Engineer: The target is ribosome hibernation promoting factor from a Saprospiraceae bacterium: MKININTVHFTADGKLRDHISEKLNKLVKFYDKLLGVEVFLKLENSGQVKDKIVELEAKLPGKTIFASATDKTFESSLDQAHEIIVRQLKRNKEKLKQAS

The starting design is an 88-residue minibinder: MDPEDLTTRELVELLKRYFRRELLDPKYRSLSPEGMDLFTAAIVDGRISSARSKRIFSLHRAGMSAPSPEEREARLAEIEAELERLLQ

Predicted structure:
């Protein structure tokens, strides 16, 4: 499965990049046809405490599903976006089983 | 929220409410977990085509990055138009 991590105007450190990759590589356990995930990490320079944005685009055969979250850390934002993706991968797998 | 329990009109109005709140209310910096979950569930259920969903999310991303309220409102109007097309 292919994981691309994109950053806007900053460099994510290696621990963060490894954490993202490790967490997202486990998504195949919820749907083994998952083709890849595009990750977008953004800093909102607004002075707000919740300024770490994570966007995920999960690529499935024939569709793309999306999740985003903003929080005080990229790790927390990733956890929130990841939870949405996991729920929807399970939903997708269940709908495919019903169709077969 | 399960979109299968919603009429197309109800789905469109709920999604418009979530997108409007996030783009126009400065305390929201991303679509809420509930709004994103509804949007993505609608995609999984086939209620929104892959092409339309990509356009909507691209517009949302552009709106969240927009420097002015006017540009955010323009992106929101485009999102609402895409959602209204579900009512054909």
């Amino acid at each position: 499965m292919k994981i691309n991590i994109n950053t806007v105007h900053f460099t994510a450190d290696g621990k963060l990049r490894d954490h993202i990759s490790e967490k997202l590589n486990k998504l195949v356990k919820f749907y083994d046809k998952l083709l890849g995930v595009e990750v977008f990490l953004k800093l909102e320079n607004s002075g707000q405490v919740k300024d770490k944005i994570v966007e995920l685009e999960a690529k499935l055969p024939g569709k793309t599903i999306f999740a985003s979250a903003t929080d005080k850390t990229f790790e927390s934002s990733l956890d929130q976006a990841h939870e949405i993706i996991v729920r929807q991968l399970k939903r997708n797998k269940e709908k495919l089983k019903q169709a077969s | 929220m399960d979109p299968e329990d919603l009429t197309t009109r109800e789905l469109v109005e709920l999604l418009k409410r979530y997108f409007r709140r996030e783009l126009l209310d400065p305390k929201y910096r991303s679509l809420s977990p509930e709004g994103m979950d509804l949007f993505t569930a609608a995609i999984v259920d086939g209620r929104i085509s892959s092409a339309r969903s990509k356009r909507i999310f691209s517009l949302h991303r552009a709106g969240m990055s927009a420097p002015s309220p006017e540009e955010r409102e323009a992106r929101l109007a485009e999102i609402e138009a895409e959602l209204e097309r579900l009512l054909q």

How does it sit?

Analyst: All structures and outcomes here come from computation, not experiment. The binder's second helix lies between the target strand carrying Phe66 and the target helix carrying Arg87, Gln88 and Arg91. Its third helix reaches across the target's sheet, while its loops add salt bridges.

Engineer: What does Thr40Asn do in the second helix?

Analyst: Thr40 touches target Ile65 and Gln88 and hydrogen-bonds to the Phe66 backbone. The mutant ranks better and becomes the current lead. Asparagine keeps those contacts and also packs against target Phe66, so its amide may fit the strand edge better.

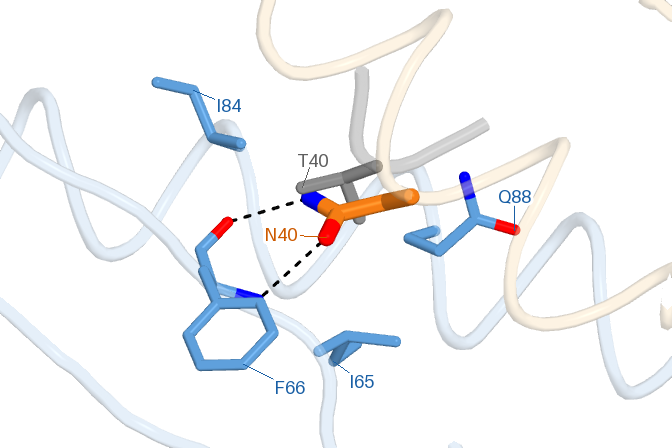
Thr40Asn near target Ile65, Phe66 and Gln88, with the old side chain gray, the new orange and target residues blue. Dashes in these pictures mark polar contacts in a single prediction; the text follows the consensus of the predictions, so the two can differ.

Engineer: And Ile43Val, one turn along?

Analyst: Ile43 rests on target Phe66. The mutation is predicted to be deleterious and is dropped. Valine only grazes target Lys63 and Thr64, apparently too short to reach the ring.

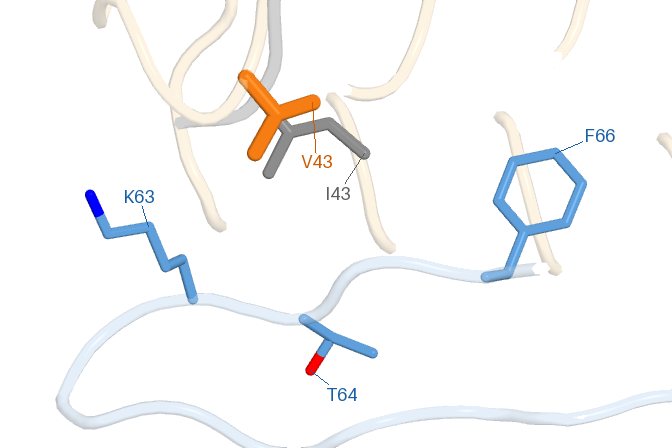
Ile43Val beside target Lys63, Thr64 and Phe66.

Engineer: What about Val44Ile with Phe57Trp?

Analyst: Val44 touches target Gln88 and Asn92, with a backbone hydrogen bond to Lys63. Phe57, in the third helix, meets target Phe66. The pair ranks better and is carried forward. Those contacts persist, while isoleucine adds target Ile65 and tryptophan adds Ser68. Fuller packing probably helps, though neither mutation can be credited alone.

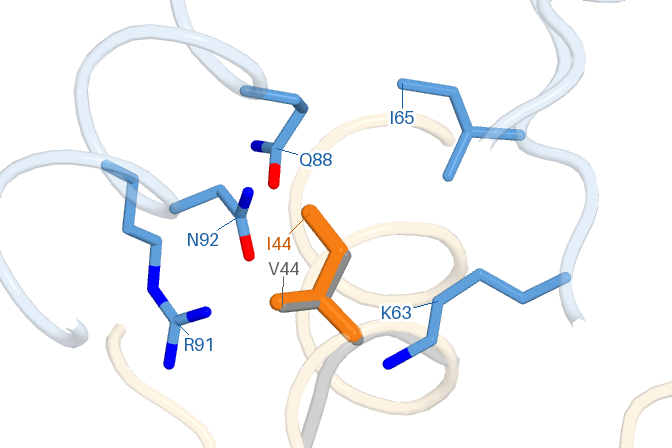
Val44Ile among target Lys63, Ile65, Gln88 and Asn92.

Engineer: How do Glu4Asp and Met36Gln fare?

Analyst: Glu4, in a loop, pairs with target Lys95. Met36, in the second helix, touches target Ala67, Ser68 and Ile84. The prediction is neutral, so neither is kept. Aspartate adds a salt bridge to target Arg91, and glutamine trades packing on target Ser68 for a hydrogen bond to its backbone, perhaps an even exchange.

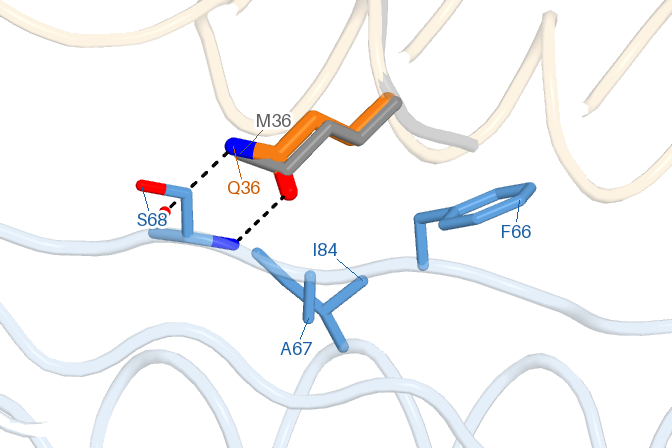
Met36Gln beside target Ala67, Ser68 and Ile84.

Engineer: Ser30Glu, Asp37Pro and Asn40Gln together?

Analyst: Loop residue Ser30 touches target Ser68, Asp37 bonds with target Arg87 and Gln88, and Asn40 holds the strand edge. This mutant ranks far worse. Glutamate meets target Lys50 and glutamine keeps the strand bond, but proline loses the salt bridge and hydrogen bonds, and binder Met36 loses its packing. Proline is a plausible culprit, though it is not isolated.

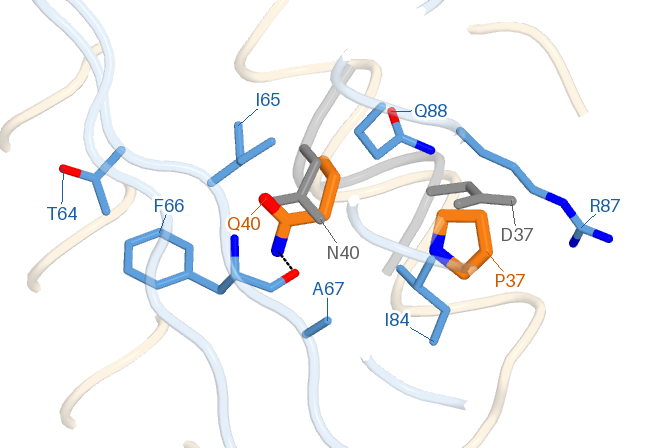
Asn40Gln and Asp37Pro near target Phe66, Arg87 and Gln88.

Engineer: What of Phe39Tyr with Ala41Val, both in the second helix?

Analyst: Phe39 lies against target Phe66. Ala41 touches target Arg91, and its backbone bonds to Gln88. The pair is predicted to be deleterious. Both packing contacts survive, but that bond goes, possibly because branched valine crowds the target helix. Tyrosine could also contribute.

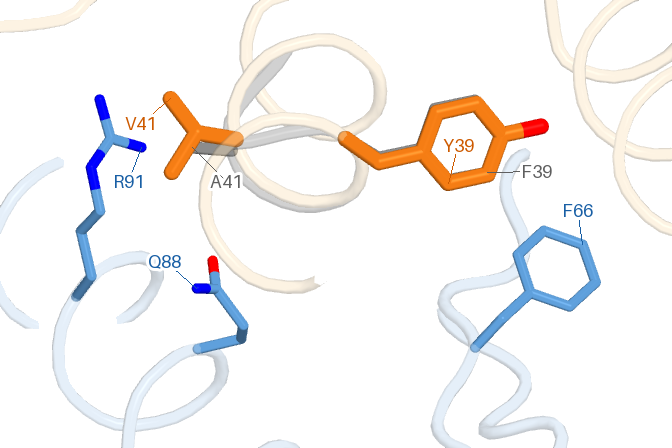
Ala41Val and Phe39Tyr with target Phe66, Gln88 and Arg91.

Engineer: And Arg29Phe, in the loop before that helix?

Analyst: Arg29 forms salt bridges with target Glu44 and Asp51. The ranking is about unchanged, and arginine stays. Phenylalanine lies against target Glu44, Gln48 and Thr70, which may offset the lost charge pairs.

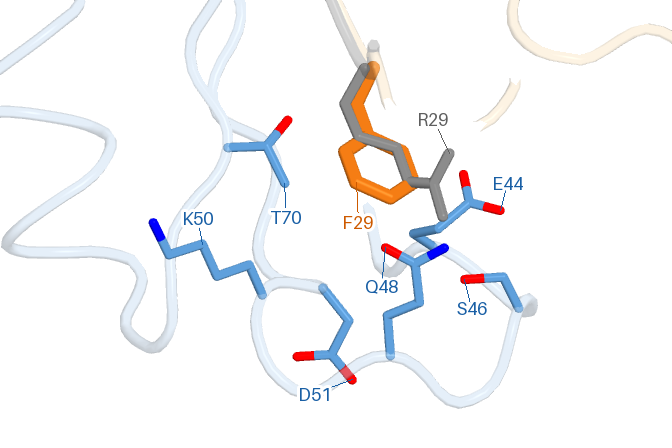
Arg29Phe near target Glu44, Gln48, Asp51 and Thr70.

Engineer: What happens with Phe39Met, Asp45Gly and Lys54His?

Analyst: Phe39 contacts target Phe66, Asp45 pairs with target Arg91, and third-helix Lys54 brushes target Thr64 and Phe66. The combination is predicted to be strongly deleterious. Methionine and histidine make no lasting contact, glycine only skims target Lys95, and binder Ile43 leaves target Phe66. Lost packing, lost charge and a more flexible second helix could all matter.

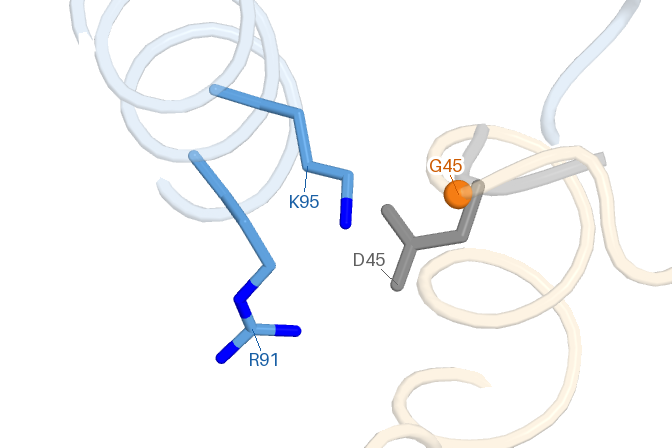
Asp45Gly beside target Arg91 and Lys95.

Engineer: How about Arg29Lys?

Analyst: Arg29 again starts out paired with target Glu44 and Asp51. The mutant ties with the current lead and is set aside. Lysine loses both bridges and touches target Thr70, suggesting that those bridges contribute little.

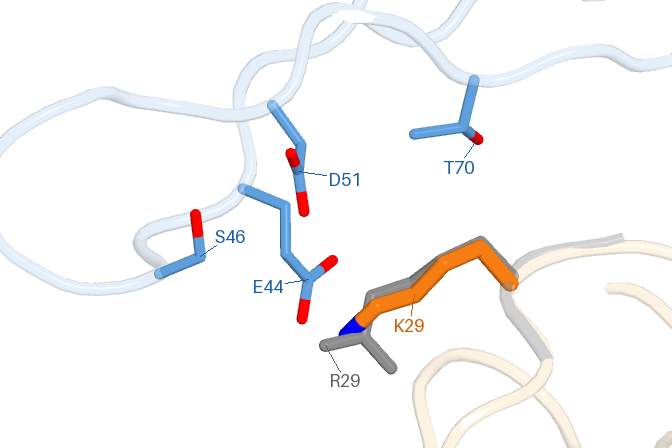
Arg29Lys near target Glu44, Asp51 and Thr70.

Engineer: Asp37Glu together with Ile43Val?

Analyst: Asp37 bonds with target Arg87 and Gln88, while Ile43 now touches target Lys63 and Phe66. This ranks far worse. Glutamate keeps the salt bridge but loses the hydrogen bonds, and valine again misses the ring. Valine alone cost less on an earlier lead, so the longer acid probably adds harm.

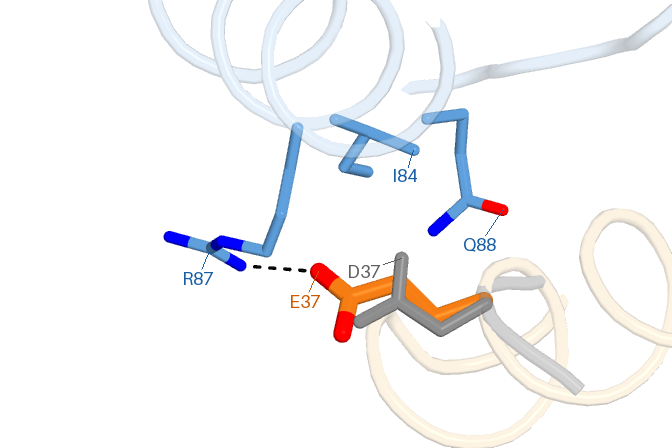
Asp37Glu facing target Ile84, Arg87 and Gln88.

Engineer: What does Met36Gln do alone?

Analyst: Met36 sits against target Ala67, Ser68 and Ile84. The change is predicted to be neutral and is not adopted. Glutamine again bonds to the target's Ser68 backbone and keeps the other two contacts, so either side chain seems to fit.

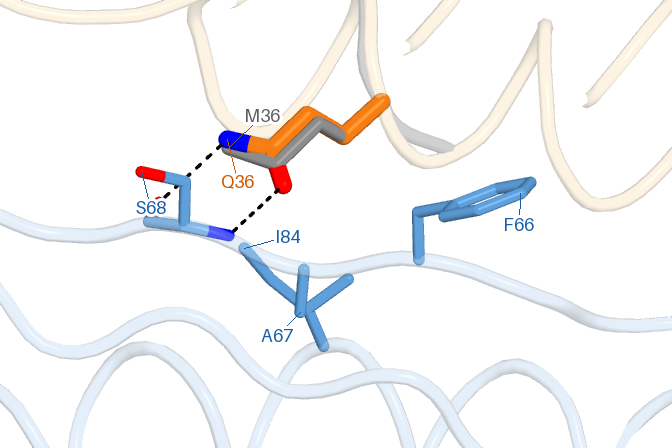
Met36Gln with target Ala67, Ser68 and Ile84.

Engineer: And Glu4Leu with Arg61Leu?

Analyst: Glu4 pairs with target Lys95. Arg61, in the third helix, pairs with target Glu55 and Glu57 but lies near positive Lys42. The result is level, leaving the current lead in place. The leucines pack against target Lys95 and Glu55, respectively. That packing and reduced repulsion may balance the lost bridges.

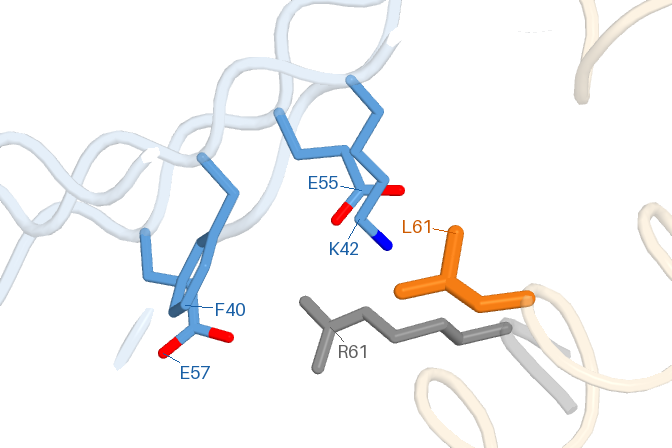
Arg61Leu near target Lys42, Glu55 and Glu57.

Engineer: What about Glu4Asp, Glu22Leu and Met36Gln?

Analyst: Glu4 meets target Lys95, Met36 meets target Ala67, Ser68 and Ile84, and first-helix Glu22 has no stable target contact. The trio is predicted to be beneficial and becomes the current lead. Aspartate keeps its bridge, glutamine bonds to the target's Ser68 backbone, and binder Trp57 gains target Ala67. The other two mutations were neutral together, which points to Glu22Leu in this combination. Leucine makes no lasting target contact either, so the reason is unclear.

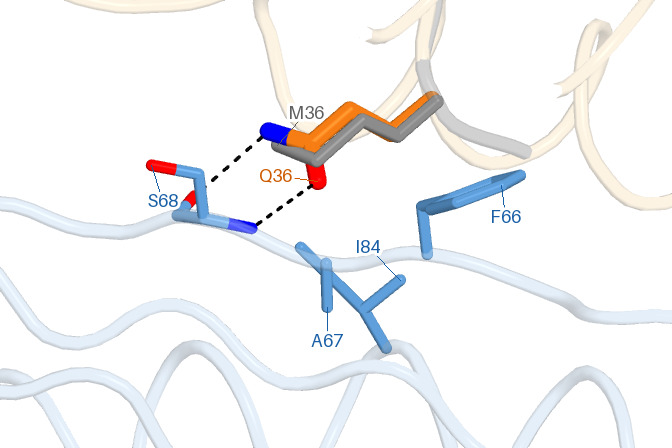
Met36Gln alongside target Ala67, Ser68 and Ile84.

Engineer: Ala41Leu with Ile43Ala?

Analyst: Ala41 engages target Gln88 and Arg91, and Ile43 covers target Lys63 and Phe66. The mutant falls far down the ranking. Alanine at 43 loses contact. Leucine still touches target Arg91, but binder positions 37 and 41 lose their backbone bonds to target Gln88. A gap at one site and crowding at the other would explain this.

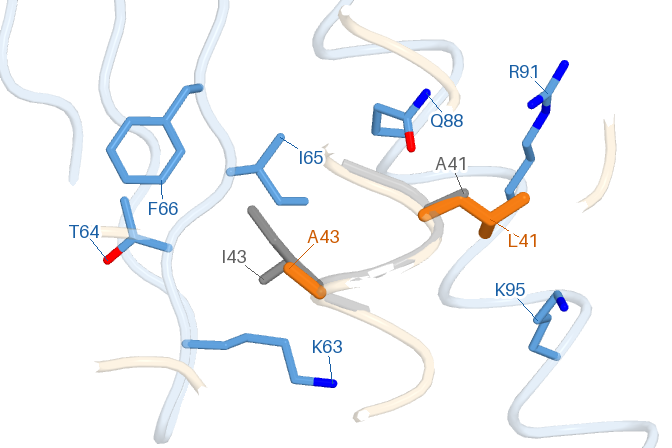
Ala41Leu and Ile43Ala near target Lys63, Phe66, Gln88 and Arg91.

Engineer: How do Asp37Asn, Phe39Met and Ile44Asp compare?

Analyst: Asp37 holds target Arg87 and Gln88, Phe39 touches target Phe66, and Ile44 nestles among target Ile65, Gln88 and Asn92. The prediction is strongly deleterious. Asparagine merely touches target Arg87, and methionine disengages. Aspartate gains bridges to target Lys63 and Arg91 and a hydrogen bond to Asn92, which apparently cannot repay the combined losses.

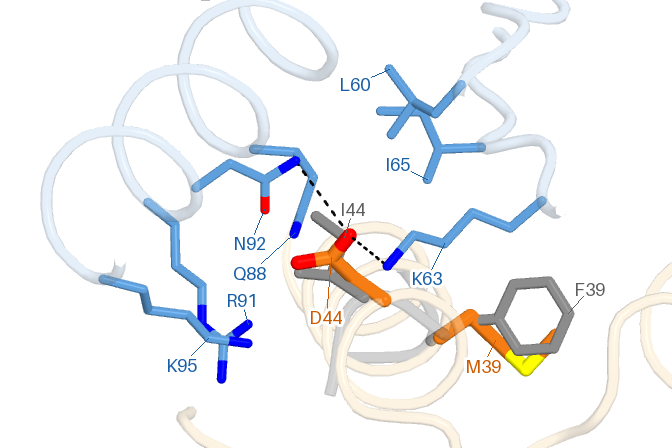
Ile44Asp and Phe39Met with target Lys63, Ile65, Arg91 and Asn92.

Engineer: And Ile43Tyr?

Analyst: Ile43 lies against target Lys63 and Phe66. Tyrosine ranks far worse. It bonds to the target's Thr64 backbone but leaves Phe66, as does binder Phe39, while binder Ile44 loses its backbone bond. The bulky ring probably displaces its neighbours.

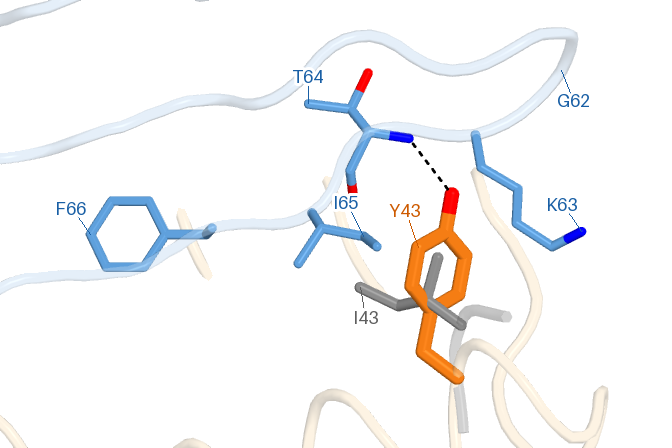
Ile43Tyr beside target Lys63, Thr64 and Phe66.

Engineer: What does Trp57Met do?

Analyst: Trp57 spans target Phe66, Ala67 and Ser68. The mutation is predicted to be deleterious. Methionine retains only the first contact, suggesting that this strand suits a broad, flat ring.

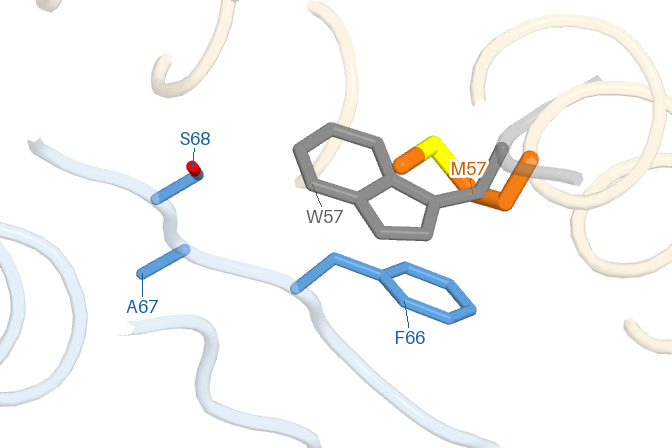
Trp57Met against target Phe66, Ala67 and Ser68.

Engineer: And Asp37Leu, Ile44Met and Trp57Met?

Analyst: Asp37 bonds with target Arg87 and Gln88, Ile44 touches target Ile65, Gln88 and Asn92, and Trp57 covers the strand. The mutant ranks worse. Leucine swaps polar bonds for packing on target Ile84 and Arg87, Met44 adds target Leu60, and Met57 again covers less. Trp57Met alone also ranks worse, so the others' effects are uncertain.

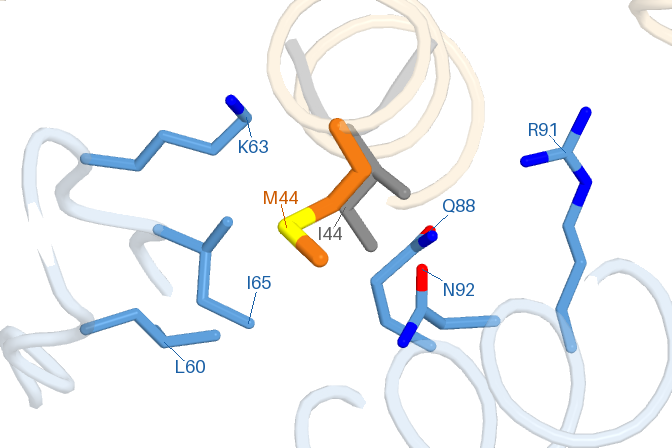
Ile44Met among target Leu60, Ile65, Gln88 and Asn92.

Engineer: Which design is best overall?

Analyst: It carries Glu4Asp, Glu22Leu, Met36Gln, Thr40Asn, Val44Ile and Phe57Trp, and ranks far better than the start, with a confidently predicted interface: MDPDDLTTRELVELLKRYFRRLLLDPKYRSLSPEGQDLFNAAIIDGRISSARSKRIWSLHRAGMSAPSPEEREARLAEIEAELERLLQ

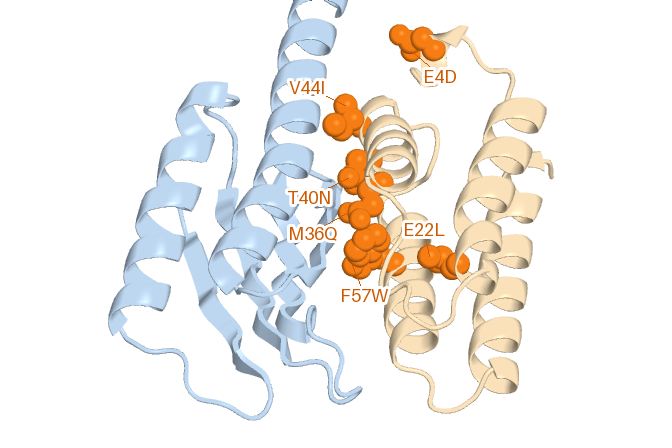
The final complex, with the target pale blue, the binder pale orange and mutated side chains as orange spheres.

Engineer: What does this target want from a binder?

Analyst: The predictions favor hydrophobic cover of target Phe66 by binder Phe39, Ile43 and Trp57. Fit matters at position 43, where both smaller valine and larger tyrosine rank worse. They also favor Asn40 bonding to the strand edge and a hydrophobic residue such as Ile44 between strand and helix.

Facing the target helix, the preferred pattern is a short acid at 37 for target Arg87 and Gln88, a small residue at 41, and an acid at 45 for target Arg91, though that evidence comes from combined mutations. Binder positions 4, 29, 36 and 61 appear more tolerant, and Leu22 seems helpful without direct contact. Above all, the predictions argue against giving up central packing for extra polar bonds.